The binder covers one face of a beta sheet on Cas2, a CRISPR-associated endoribonuclease from Bacteroidales, and reaches toward a neighbouring loop. This surface mixes leucine, valine and tyrosine side chains with polar and charged ones. The binder is a 113-residue nanobody, numbered sequentially along its chain rather than by an antibody scheme.

Target sequence, possibly one domain of the protein: MHILVTYDVDTTSKEGARRLRHVAKACIDYGQRVQNSVFECEVTEAQYCLLIERIKRIIDMSLDSVRFYILNKNENKRVKVIGVETAYKVNNALII

Starting nanobody: EVQLVESGGGVVQPGGSLRLSCVASRISSPLLLMAWYRQTPGNQRDWLATILFSGSSDYADSVKGRFTVSRDNAKNTVYLQMNSLRPEDTALYYCRDYIREYWGQGTLVTVSS

The predicted pose of the binder on its target:
């Protein structure tokens, strides 16, 4: 399965800078960097699950976010988000 | 805010070919995940093809072998080459920026005998 991994890690601290490097290291095992915080990966379903668990152990769930976009035919299930939801800001503005 | 403009639609006979273009403007970062859809009256938009920044792509079974998605990253443009067109390919064709969640206005393709 082809996936696109995008991540936004809070690097305002030394620990954040370390987390950023470790997220990139996890992604490079399965694919190639195409932008500073963007990887294109080729994975089995099992490797996808392992990558998610590895990234969960690296990031700060309250500061960082990671999005997984899946290129298979199911458009409704294409995106997985871990950490802070970036779409949350849009939904919050609409809910007020 | 991104702007997506599709072009290249028109009227073509069965068996003919068309090449659609989708030009993105007002962007500060690359087009990472782009897709083509089409819509007939009274129906939902149908997914046709997806293309990654690298050019890696995937297709719906209904168009595989007839349609080819490609891109020119320097021009922020994605293309859909449509070959062996059939009357059932008559539709409004949209491009989508999946990361920014934007749709173009669409370009009409009519295949008639």
């Amino acid at each position: 399965m082809h996936i696109l991994v995008t991540y936004d890690v809070d690097t305002t601290s030394k620990e954040g800078a370390r987390r950023l490097r470790h997220v990139a290291k996890a992604c490079i095992d399965y694919g190639q960097r195409v932008q500073n915080s963007v990887f294109e990966c080729e994975v089995t379903e099992a490797q996808y699950c392992l990558l998610i668990e590895r990234i969960k152990r690296i990031i700060d769930m309250s500061l960082d976010s990671v999005r997984f976009y899946i290129l298979n035919k199911n458009e409704n299930k294409r995106v997985k988000v871990i950490g802070v939801e970036t779409a949350y800001k849009v939904n919050n503005a609409l809910i007020i | 805010e991104v702007q997506l403009v599709e072009s290249g639609g028109g009227v073509v006979q069965p068996g003919g070919s068309l090449r659609l273009s989708c030009v993105a403007s007002r962007i500060s970062s690359p087009l990472l995940l782009m897709a083509w859809y089409r819509q007939t009256p009274g129906n939902q938009r149908d997914w046709l093809a997806t293309i990654l920044f690298s050019g890696s792509s995937d297709y719906a079974d209904s168009v595989k072998g007839r349609f080819t998605v490609s891109r020119d990253n320097a021009k922020n443009t994605v293309y859909l080459q449509m070959n062996s067109l059939r009357p059932e390919d008559t539709a409004l064709y949209y491009c989508r920026d999946y990361i920014r969640e934007y749709w173009g206005q669409g370009t009409l393709v009519t295949v008639s005998s």

Every structure and every effect on binding described here is computed, not measured.

At the start, the nanobody's CDR1 loop lays Pro30 against target Gln35, Leu32 against Val38, and Leu33 against Leu4, Tyr69 and Leu71. CDR2 lies over target Leu4, Val34, Glu40 and Leu71, while CDR3 meets Tyr69 and Arg78. Each variant is made from the current lead, the best design so far, and compared with it. Swaps are always in the nanobody.

What happens when Asp58 loses its charge? This CDR2 residue only grazes target Leu71 and Asn72, and the swap is Asp58 to Asn.

Prediction: Affinity is essentially unchanged in the model, and the starting design remains the lead. Asn58 brushes the same residues just as lightly, which suggests that the negative charge matters little here.

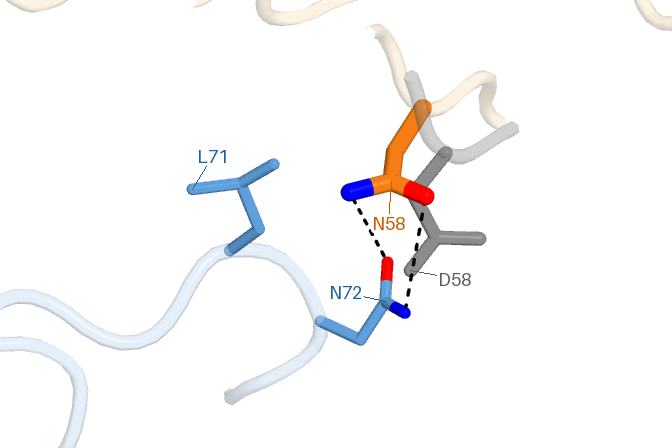
Asp58 to Asn beside target Leu71 and Asn72, with the old side chain in gray, the new one in orange and target residues in blue. Only one of the repeated predictions is pictured each time, with dashes for its possible hydrogen bonds; the text counts only contacts that most of the models share.

How does a long, basic side chain fare at position 54? The swap is Ser54 to Arg, in CDR2. The serine hydrogen-bonds to target Glu40, with a backbone hydrogen bond as part of that pairing.

Prediction: The variant is predicted to bind more tightly and becomes the current lead. Arg54 keeps the backbone bond, packs against Val34 and Glu40, and hydrogen-bonds to Gln32. The nanobody shifts, bringing its Ser56 onto target His2 and its Asp58 onto Leu71, while its Leu33 leaves Leu71. The likely benefit is a longer side chain covering surface that serine cannot reach.

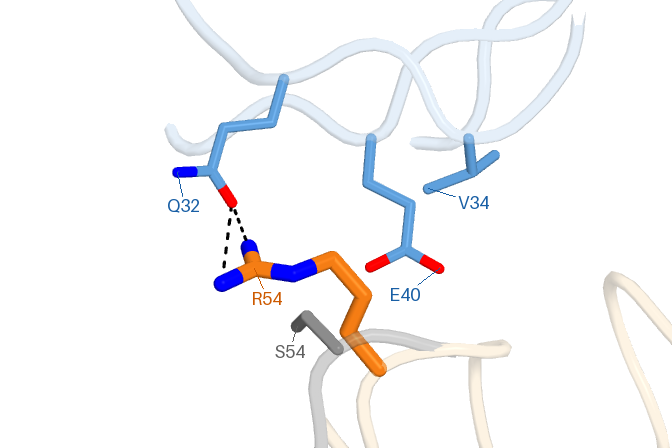
Ser54 to Arg, with target Gln32, Val34 and Glu40.

What does a polar ring do in place of Leu52? This CDR2 leucine sits against target Leu4, Glu40 and Leu71. The variant changes Leu52 to His.

Prediction: By the model, this variant is far less likely to bind, and it is set aside. No reliable bound arrangement emerges, so there are no new contacts to read. A flat, polar ring is plausibly a poor match for a spot flanked by target leucines.

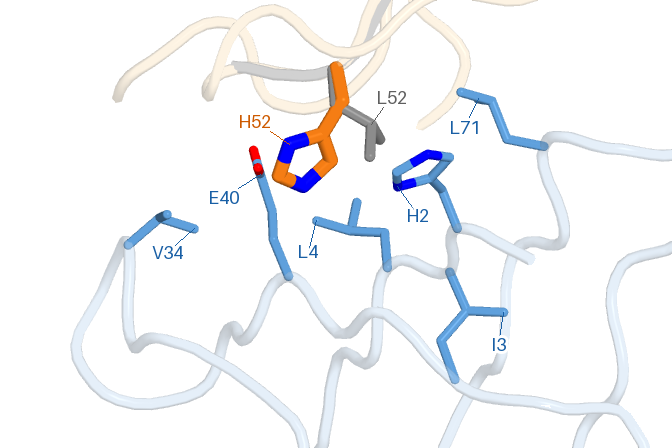
Leu52 to His, overlaid on the lead's pose among target His2, Leu4, Glu40 and Leu71.

Does the side chain at position 59 matter? Tyr59, in CDR2, has no consistent contact with the target. The swap is Tyr59 to Arg.

Prediction: Predicted affinity increases, and Arg59 is carried forward. It makes no lasting contact either, and the only addition is that nanobody Arg54 now packs against target Gln32. The contacts do not really explain the gain.

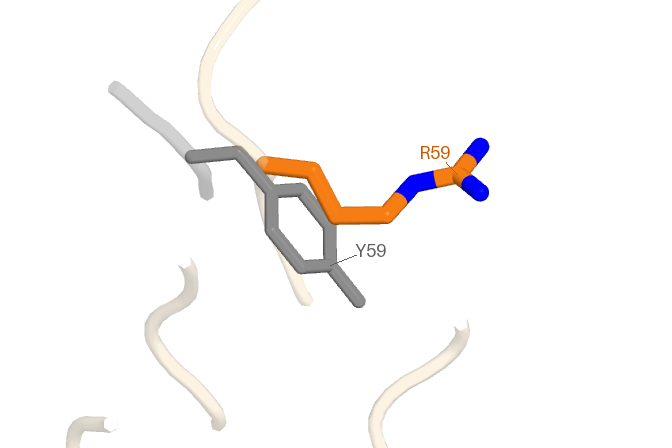
Tyr59 to Arg, with no target residue near enough to be drawn.

What about a smaller residue at position 102? The variant changes Tyr102 to Thr in CDR3, where the tyrosine has no stable partner on the target.

Prediction: The model sees about the same affinity, so the lead stays. Thr102 also lacks a steady contact, and the interface seems not to depend on this ring.

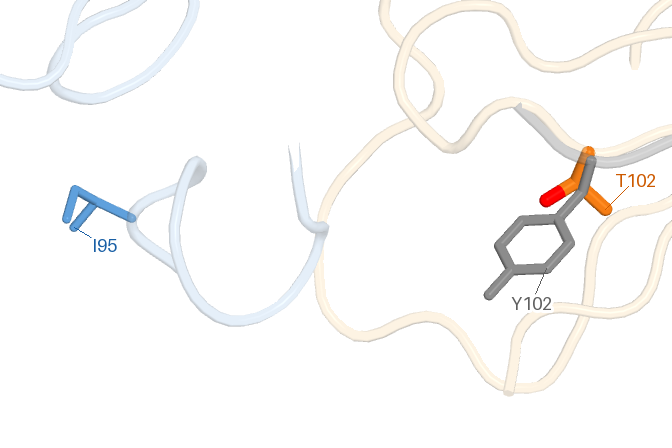
Tyr102 to Thr, with target Ile95.

What comes of changing CDR1 and CDR3 together? The swaps are Ser29 to Phe and Ile99 to Thr. Ser29 makes no regular contact, whereas Ile99 rests on target Leu4, Tyr69 and Val90.

Prediction: The pair is predicted to bind much more weakly and is dropped. The model cannot place the nanobody with confidence. Putting a smaller, polar threonine on a hydrophobic patch is a reasonable suspect, but the bulky Phe29 could also be responsible.

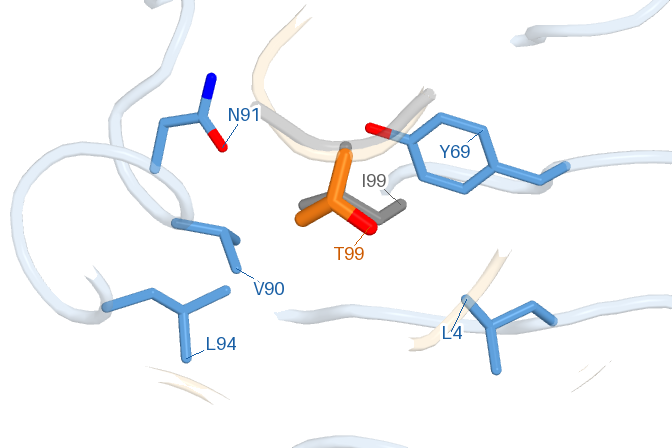
Ile99 to Thr, overlaid on the lead's pose near target Leu4, Tyr69 and Val90.

What if CDR2 carries its aromatic ring at a different position? This variant combines Phe53 to Val with Ser56 to Tyr. Phe53 lies against target Val34 and makes a backbone hydrogen bond to Glu40, while Ser56 touches His2.

Prediction: Predicted affinity decreases, and neither swap is kept. Tyr56 reaches Leu71 as well as His2. Val53 still touches Val34 but loses the bond to Glu40, and nanobody Leu52 comes away from target Leu4. These losses may outweigh the tyrosine's extra reach, though the two swaps cannot be judged separately.

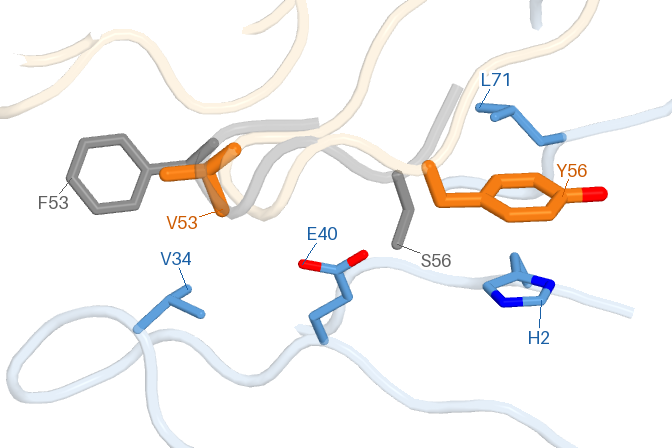
Phe53 to Val and Ser56 to Tyr, with target His2, Val34, Glu40 and Leu71.

How does leucine's isomer behave at position 52? The swap is Leu52 to Ile, at the spot bounded by target Leu4, Glu40 and Leu71.

Prediction: Binding is far less likely, by the model, and the lead keeps its leucine. The variant has no dependable docked position. Isoleucine matches leucine in size and greasiness but branches closer to the backbone, so this site appears to select for shape too.

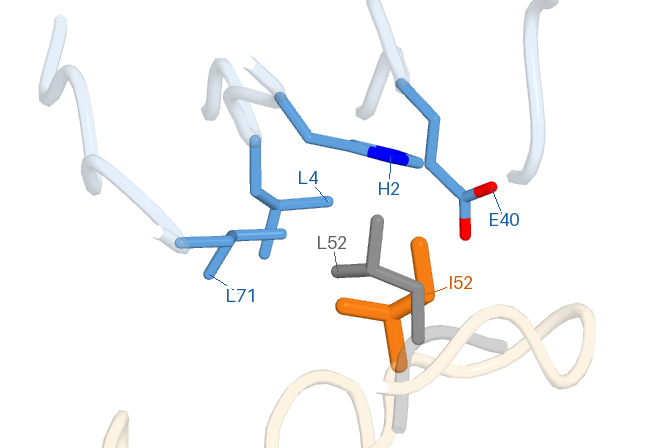
Leu52 to Ile, with target His2, Leu4, Glu40 and Leu71.

What follows from a charge at 52 and a larger ring at 98? The swaps are Leu52 to Arg and Tyr98 to Trp. Leu52 contacts target Leu4, Glu40 and Leu71, and Tyr98, in CDR3, packs against Arg78 and hydrogen-bonds to it.

Prediction: Predicted affinity falls sharply, with no trustworthy complex, and the variant is discarded. Arginine might seem a partner for Glu40, but it would also put a charge between the target leucines. The earlier single swaps make position 52 the likelier cause, with the effect of Trp98 unknown.

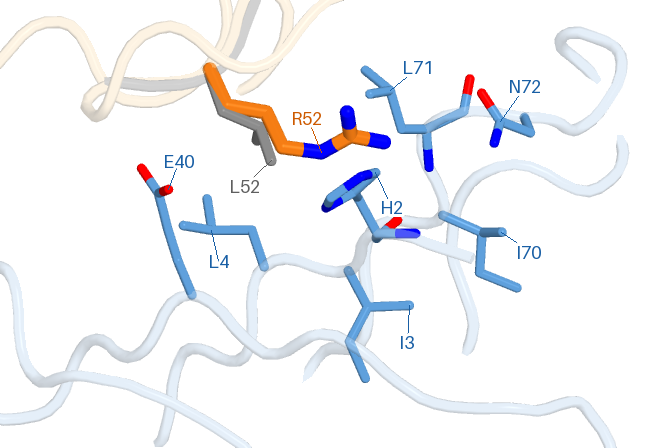
Leu52 to Arg, overlaid on the lead's pose near target His2, Leu4, Glu40 and Leu71.

And with smaller residues at those two positions? Here the swaps are Leu52 to Val, at the contact with target Leu4, Glu40 and Leu71, and Tyr98 to Asn, at the contact with Arg78.

Prediction: This variant is also expected to bind much more weakly, so the lead is unchanged. Again the model settles on no convincing arrangement. Valine branches early like isoleucine and fills less space, which fits a need for leucine's shape, although Asn98 may share the blame.

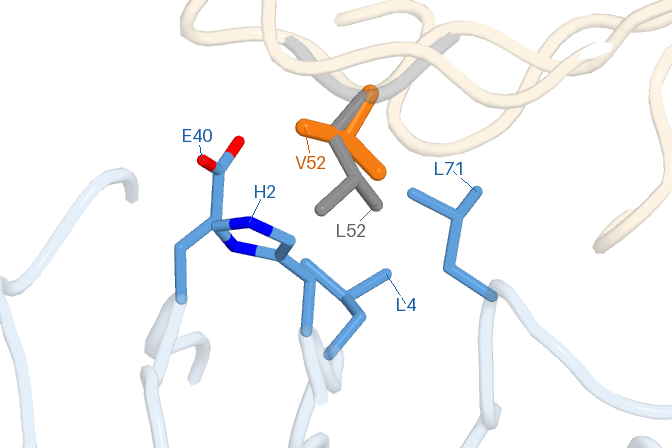
Leu52 to Val, overlaid on the lead's pose near target His2, Leu4, Glu40 and Leu71.

How do Ser56 to Trp and Asp58 to Thr work together? In the current lead, these CDR2 residues sit side by side, with Ser56 on target His2 and Asp58 on Leu71 and Asn72.

Prediction: The model expects tighter binding, and the variant takes the lead with both swaps. Trp56 spans His2 and Leu71 and hydrogen-bonds to His2, while Thr58 only skims Asn72. Nanobody Leu33 gains contact with target Leu4 and Leu71, and nanobody Thr50 lets go of Leu71. Tryptophan's broad ring and hydrogen-bond donor look well suited to this partly polar patch, but the credit belongs to the pair.

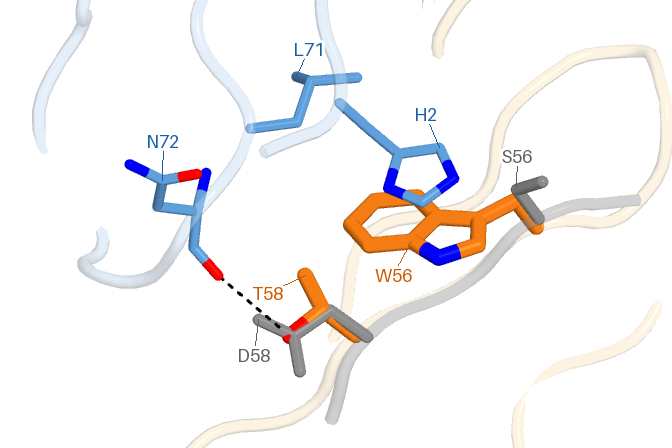
Ser56 to Trp and Asp58 to Thr, with target His2, Leu71 and Asn72.

What does a hydroxyl do on the ring at position 53? The swap is Phe53 to Tyr, where the phenylalanine covers target Val34 and its backbone bonds to Glu40.

Prediction: There is no appreciable change in predicted affinity, and Phe53 stays. Tyr53 preserves both interactions, and elsewhere nanobody Tyr98 picks up a contact with target Asn76. The shared ring probably does the work.

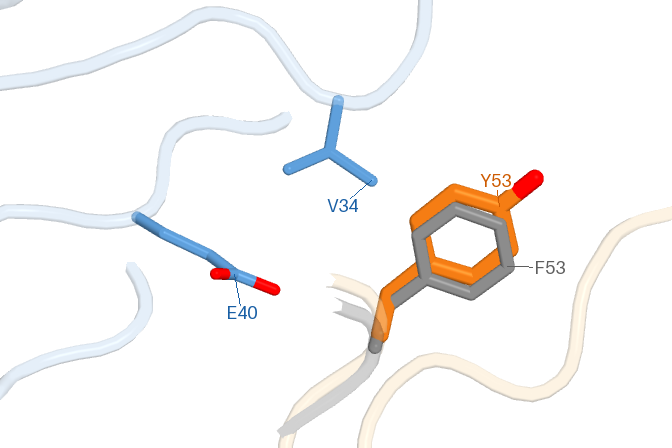
Phe53 to Tyr, with target Val34 and Glu40.

How does an aromatic residue fare at position 99? The variant changes Ile99 to Tyr in CDR3, where the isoleucine is seated on target Leu4 and Tyr69.

Prediction: The chance of binding drops steeply in the model, and Ile99 is retained. No credible bound structure is found. Tyrosine may be too long and rigid for this space. Together with the earlier threonine variant, this points toward a compact hydrophobic residue here.

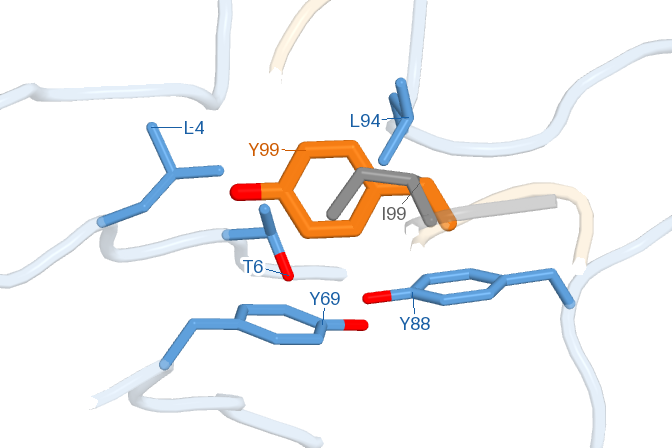
Ile99 to Tyr, overlaid on the lead's pose near target Leu4, Thr6 and Tyr69.

What happens with a small polar residue at position 32? The swap is Leu32 to Thr, in CDR1, where the leucine leans on target Val38.

Prediction: Much weaker binding is predicted, so the swap is not kept. Thr32 touches Gln35 instead of Val38. New contacts appear elsewhere: nanobody Pro30 makes a backbone hydrogen bond to target Gln35, nanobody Tyr37 bonds to Glu75, and nanobody Glu101 meets Asn91. They apparently cannot make up for the lost hydrophobic contact, a reminder that a longer list of contacts need not mean a better design.

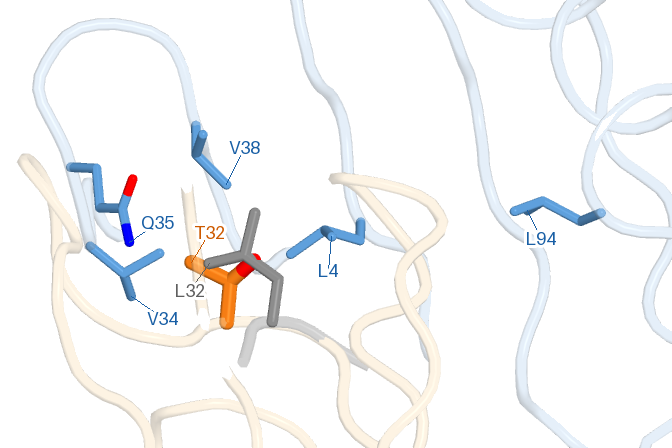
Leu32 to Thr, with target Val34, Gln35 and Val38.

What does an acid do at position 98? The swap is Tyr98 to Glu. In the current lead, this CDR3 tyrosine packs against target Tyr69 and Lys77 and hydrogen-bonds to the backbone of Asn76 and Lys77.

Prediction: Predicted affinity increases greatly, and this becomes the current lead. Glu98 lies against Lys77 and forms a salt bridge with it. The nanobody shifts so that its framework joins in, with Tyr37 hydrogen-bonding to target Asn76 and Trp47 packing on the same residue. Nanobody Thr58 gains a bond to the backbone of Asn74, while Leu33 loses target Leu4. The charge pair probably helps seat the nanobody against this polar loop.

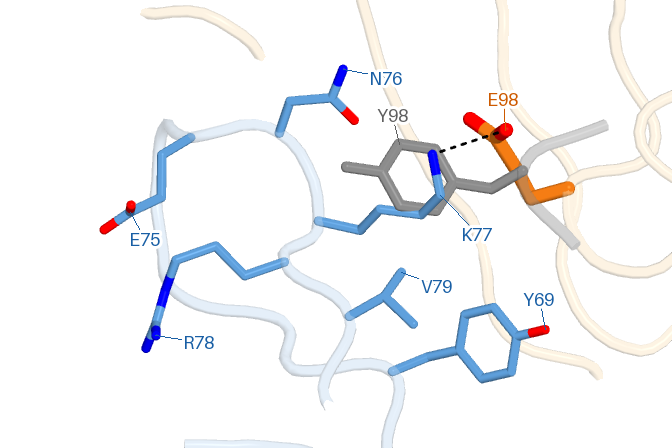
Tyr98 to Glu, with target Tyr69, Asn76, Lys77 and Arg78.

What is the effect of pairing Leu33 to Met with Phe53 to His? Leu33, in CDR1, contacts target Tyr69 and Leu71. Phe53 has its ring on Val34 and its backbone bonded to Glu40.

Prediction: The variant is predicted to bind far more weakly and is left behind. Met33 keeps leucine's partners and adds Lys77, while His53 holds the backbone bond but loses Val34. The binding position moves, separating nanobody Leu52 from target Leu4 and breaking Thr58's bond to the backbone of target Asn72. A smaller, more polar ring may cover Val34 poorly, but methionine's part cannot be separated out.

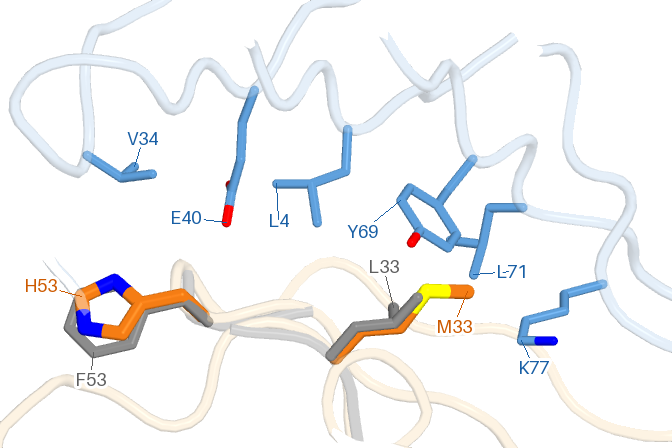
Leu33 to Met and Phe53 to His, with target Val34, Glu40, Tyr69, Leu71 and Lys77.

Does the kind of positive residue at position 96 matter? Arg96, in CDR3, sits close to the like charge of target Lys77. The swap is Arg96 to Lys.

Prediction: The two are about equally likely to bind, by the model, and Arg96 remains. Lys96 leaves a positive charge beside Lys77, so any repulsion presumably persists. The effect of removing that charge is untested.

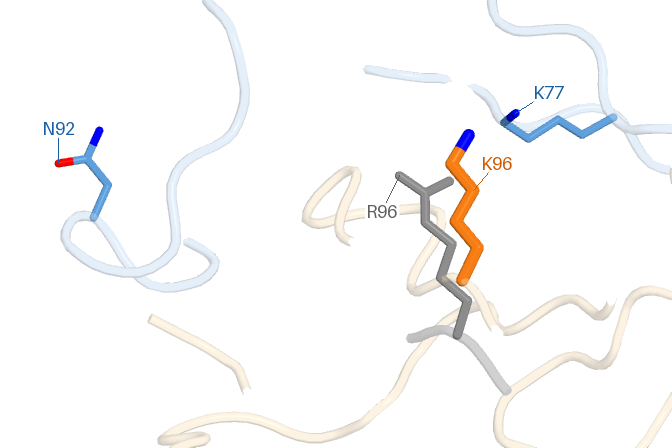
Arg96 to Lys, with target Lys77 and Asn92.

What about a small hydrophobic residue at position 98? The variant changes Glu98 to Val, replacing the side chain that packs on target Lys77 and forms a salt bridge with it.

Prediction: Modelled affinity decreases by a wide margin, so Glu98 stays. Val98 makes only slight contact with Asn76. Nanobody Trp47 loses Asn76 and Thr58 loses its bonds to the backbone of Asn72 and Asn74, although Leu33 regains target Leu4. This supports the idea that the salt bridge steadies the wider contact with the loop.

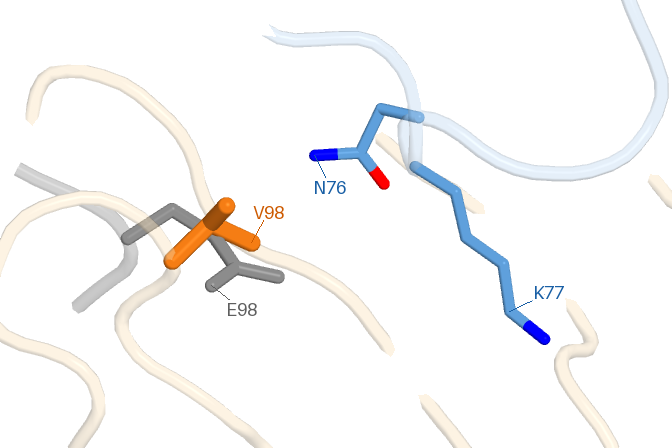
Glu98 to Val, with target Asn76 and Lys77.

What changes when position 54 is hydrophobic? The swap is Arg54 to Leu. The arginine lies across target Gln32, Val34 and Glu40, with a hydrogen bond to Gln32 and a backbone bond to Glu40.

Prediction: Predicted affinity holds about level, and the lead keeps Arg54. Leu54 preserves the packing and the backbone bond, giving up only the hydrogen bond to Gln32. Arginine's earlier advantage over serine therefore seems to come from covering this surface more than from its charge.

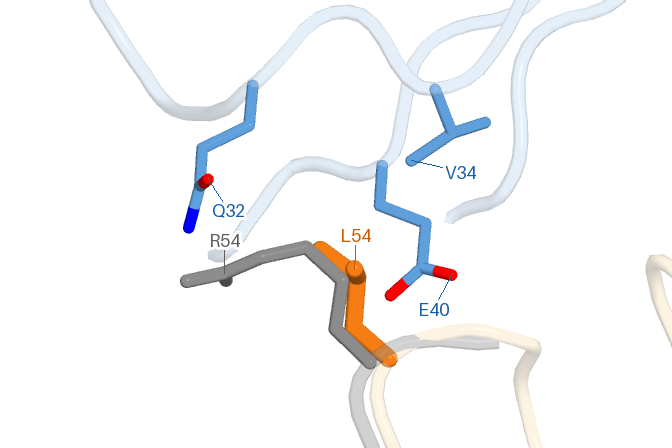
Arg54 to Leu, with target Gln32, Val34 and Glu40.

The best design overall carries Ser54 to Arg, Ser56 to Trp, Asp58 to Thr, Tyr59 to Arg and Tyr98 to Glu. It is predicted to bind far more tightly than the starting nanobody, and the model is confident of its interface.

Final nanobody: EVQLVESGGGVVQPGGSLRLSCVASRISSPLLLMAWYRQTPGNQRDWLATILFRGWSTRADSVKGRFTVSRDNAKNTVYLQMNSLRPEDTALYYCRDEIREYWGQGTLVTVSS

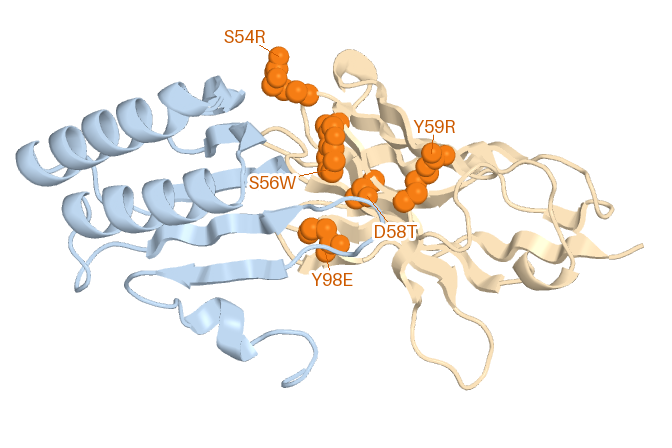
The whole final complex, with the target in pale blue, the nanobody in pale orange and the side chains that differ from the start as orange spheres.

So what does this Cas2 surface want from a binder? On the sheet, the predictions favor closely fitted hydrophobic side chains: nanobody Leu52 against target Leu4, Glu40 and Leu71, Ile99 against Leu4 and Tyr69, and Leu32 against Val38. Nearby, they favor Phe or Tyr at 53 to cover Val34, and Arg or Leu at 54 to lie across Gln32, Val34 and Glu40, with backbone bonds to Glu40 from both positions. Trp56, over His2 and Leu71, is favored together with Thr58. Arg59 also helps in the model, for no clear structural reason.

At the target's loop, the predictions favor polar partners, above all Glu98 paired with Lys77. Around that pair, nanobody Tyr37 and Trp47 engage Asn76, and Thr58 bonds to the backbone of Asn72 and Asn74.

The predictions argue against replacing Leu52, even with isoleucine, and against tyrosine at 99, threonine at 32 or giving up the acid at 98. Valine and histidine at 53 and threonine at 99 also look risky, though each appears only alongside another swap.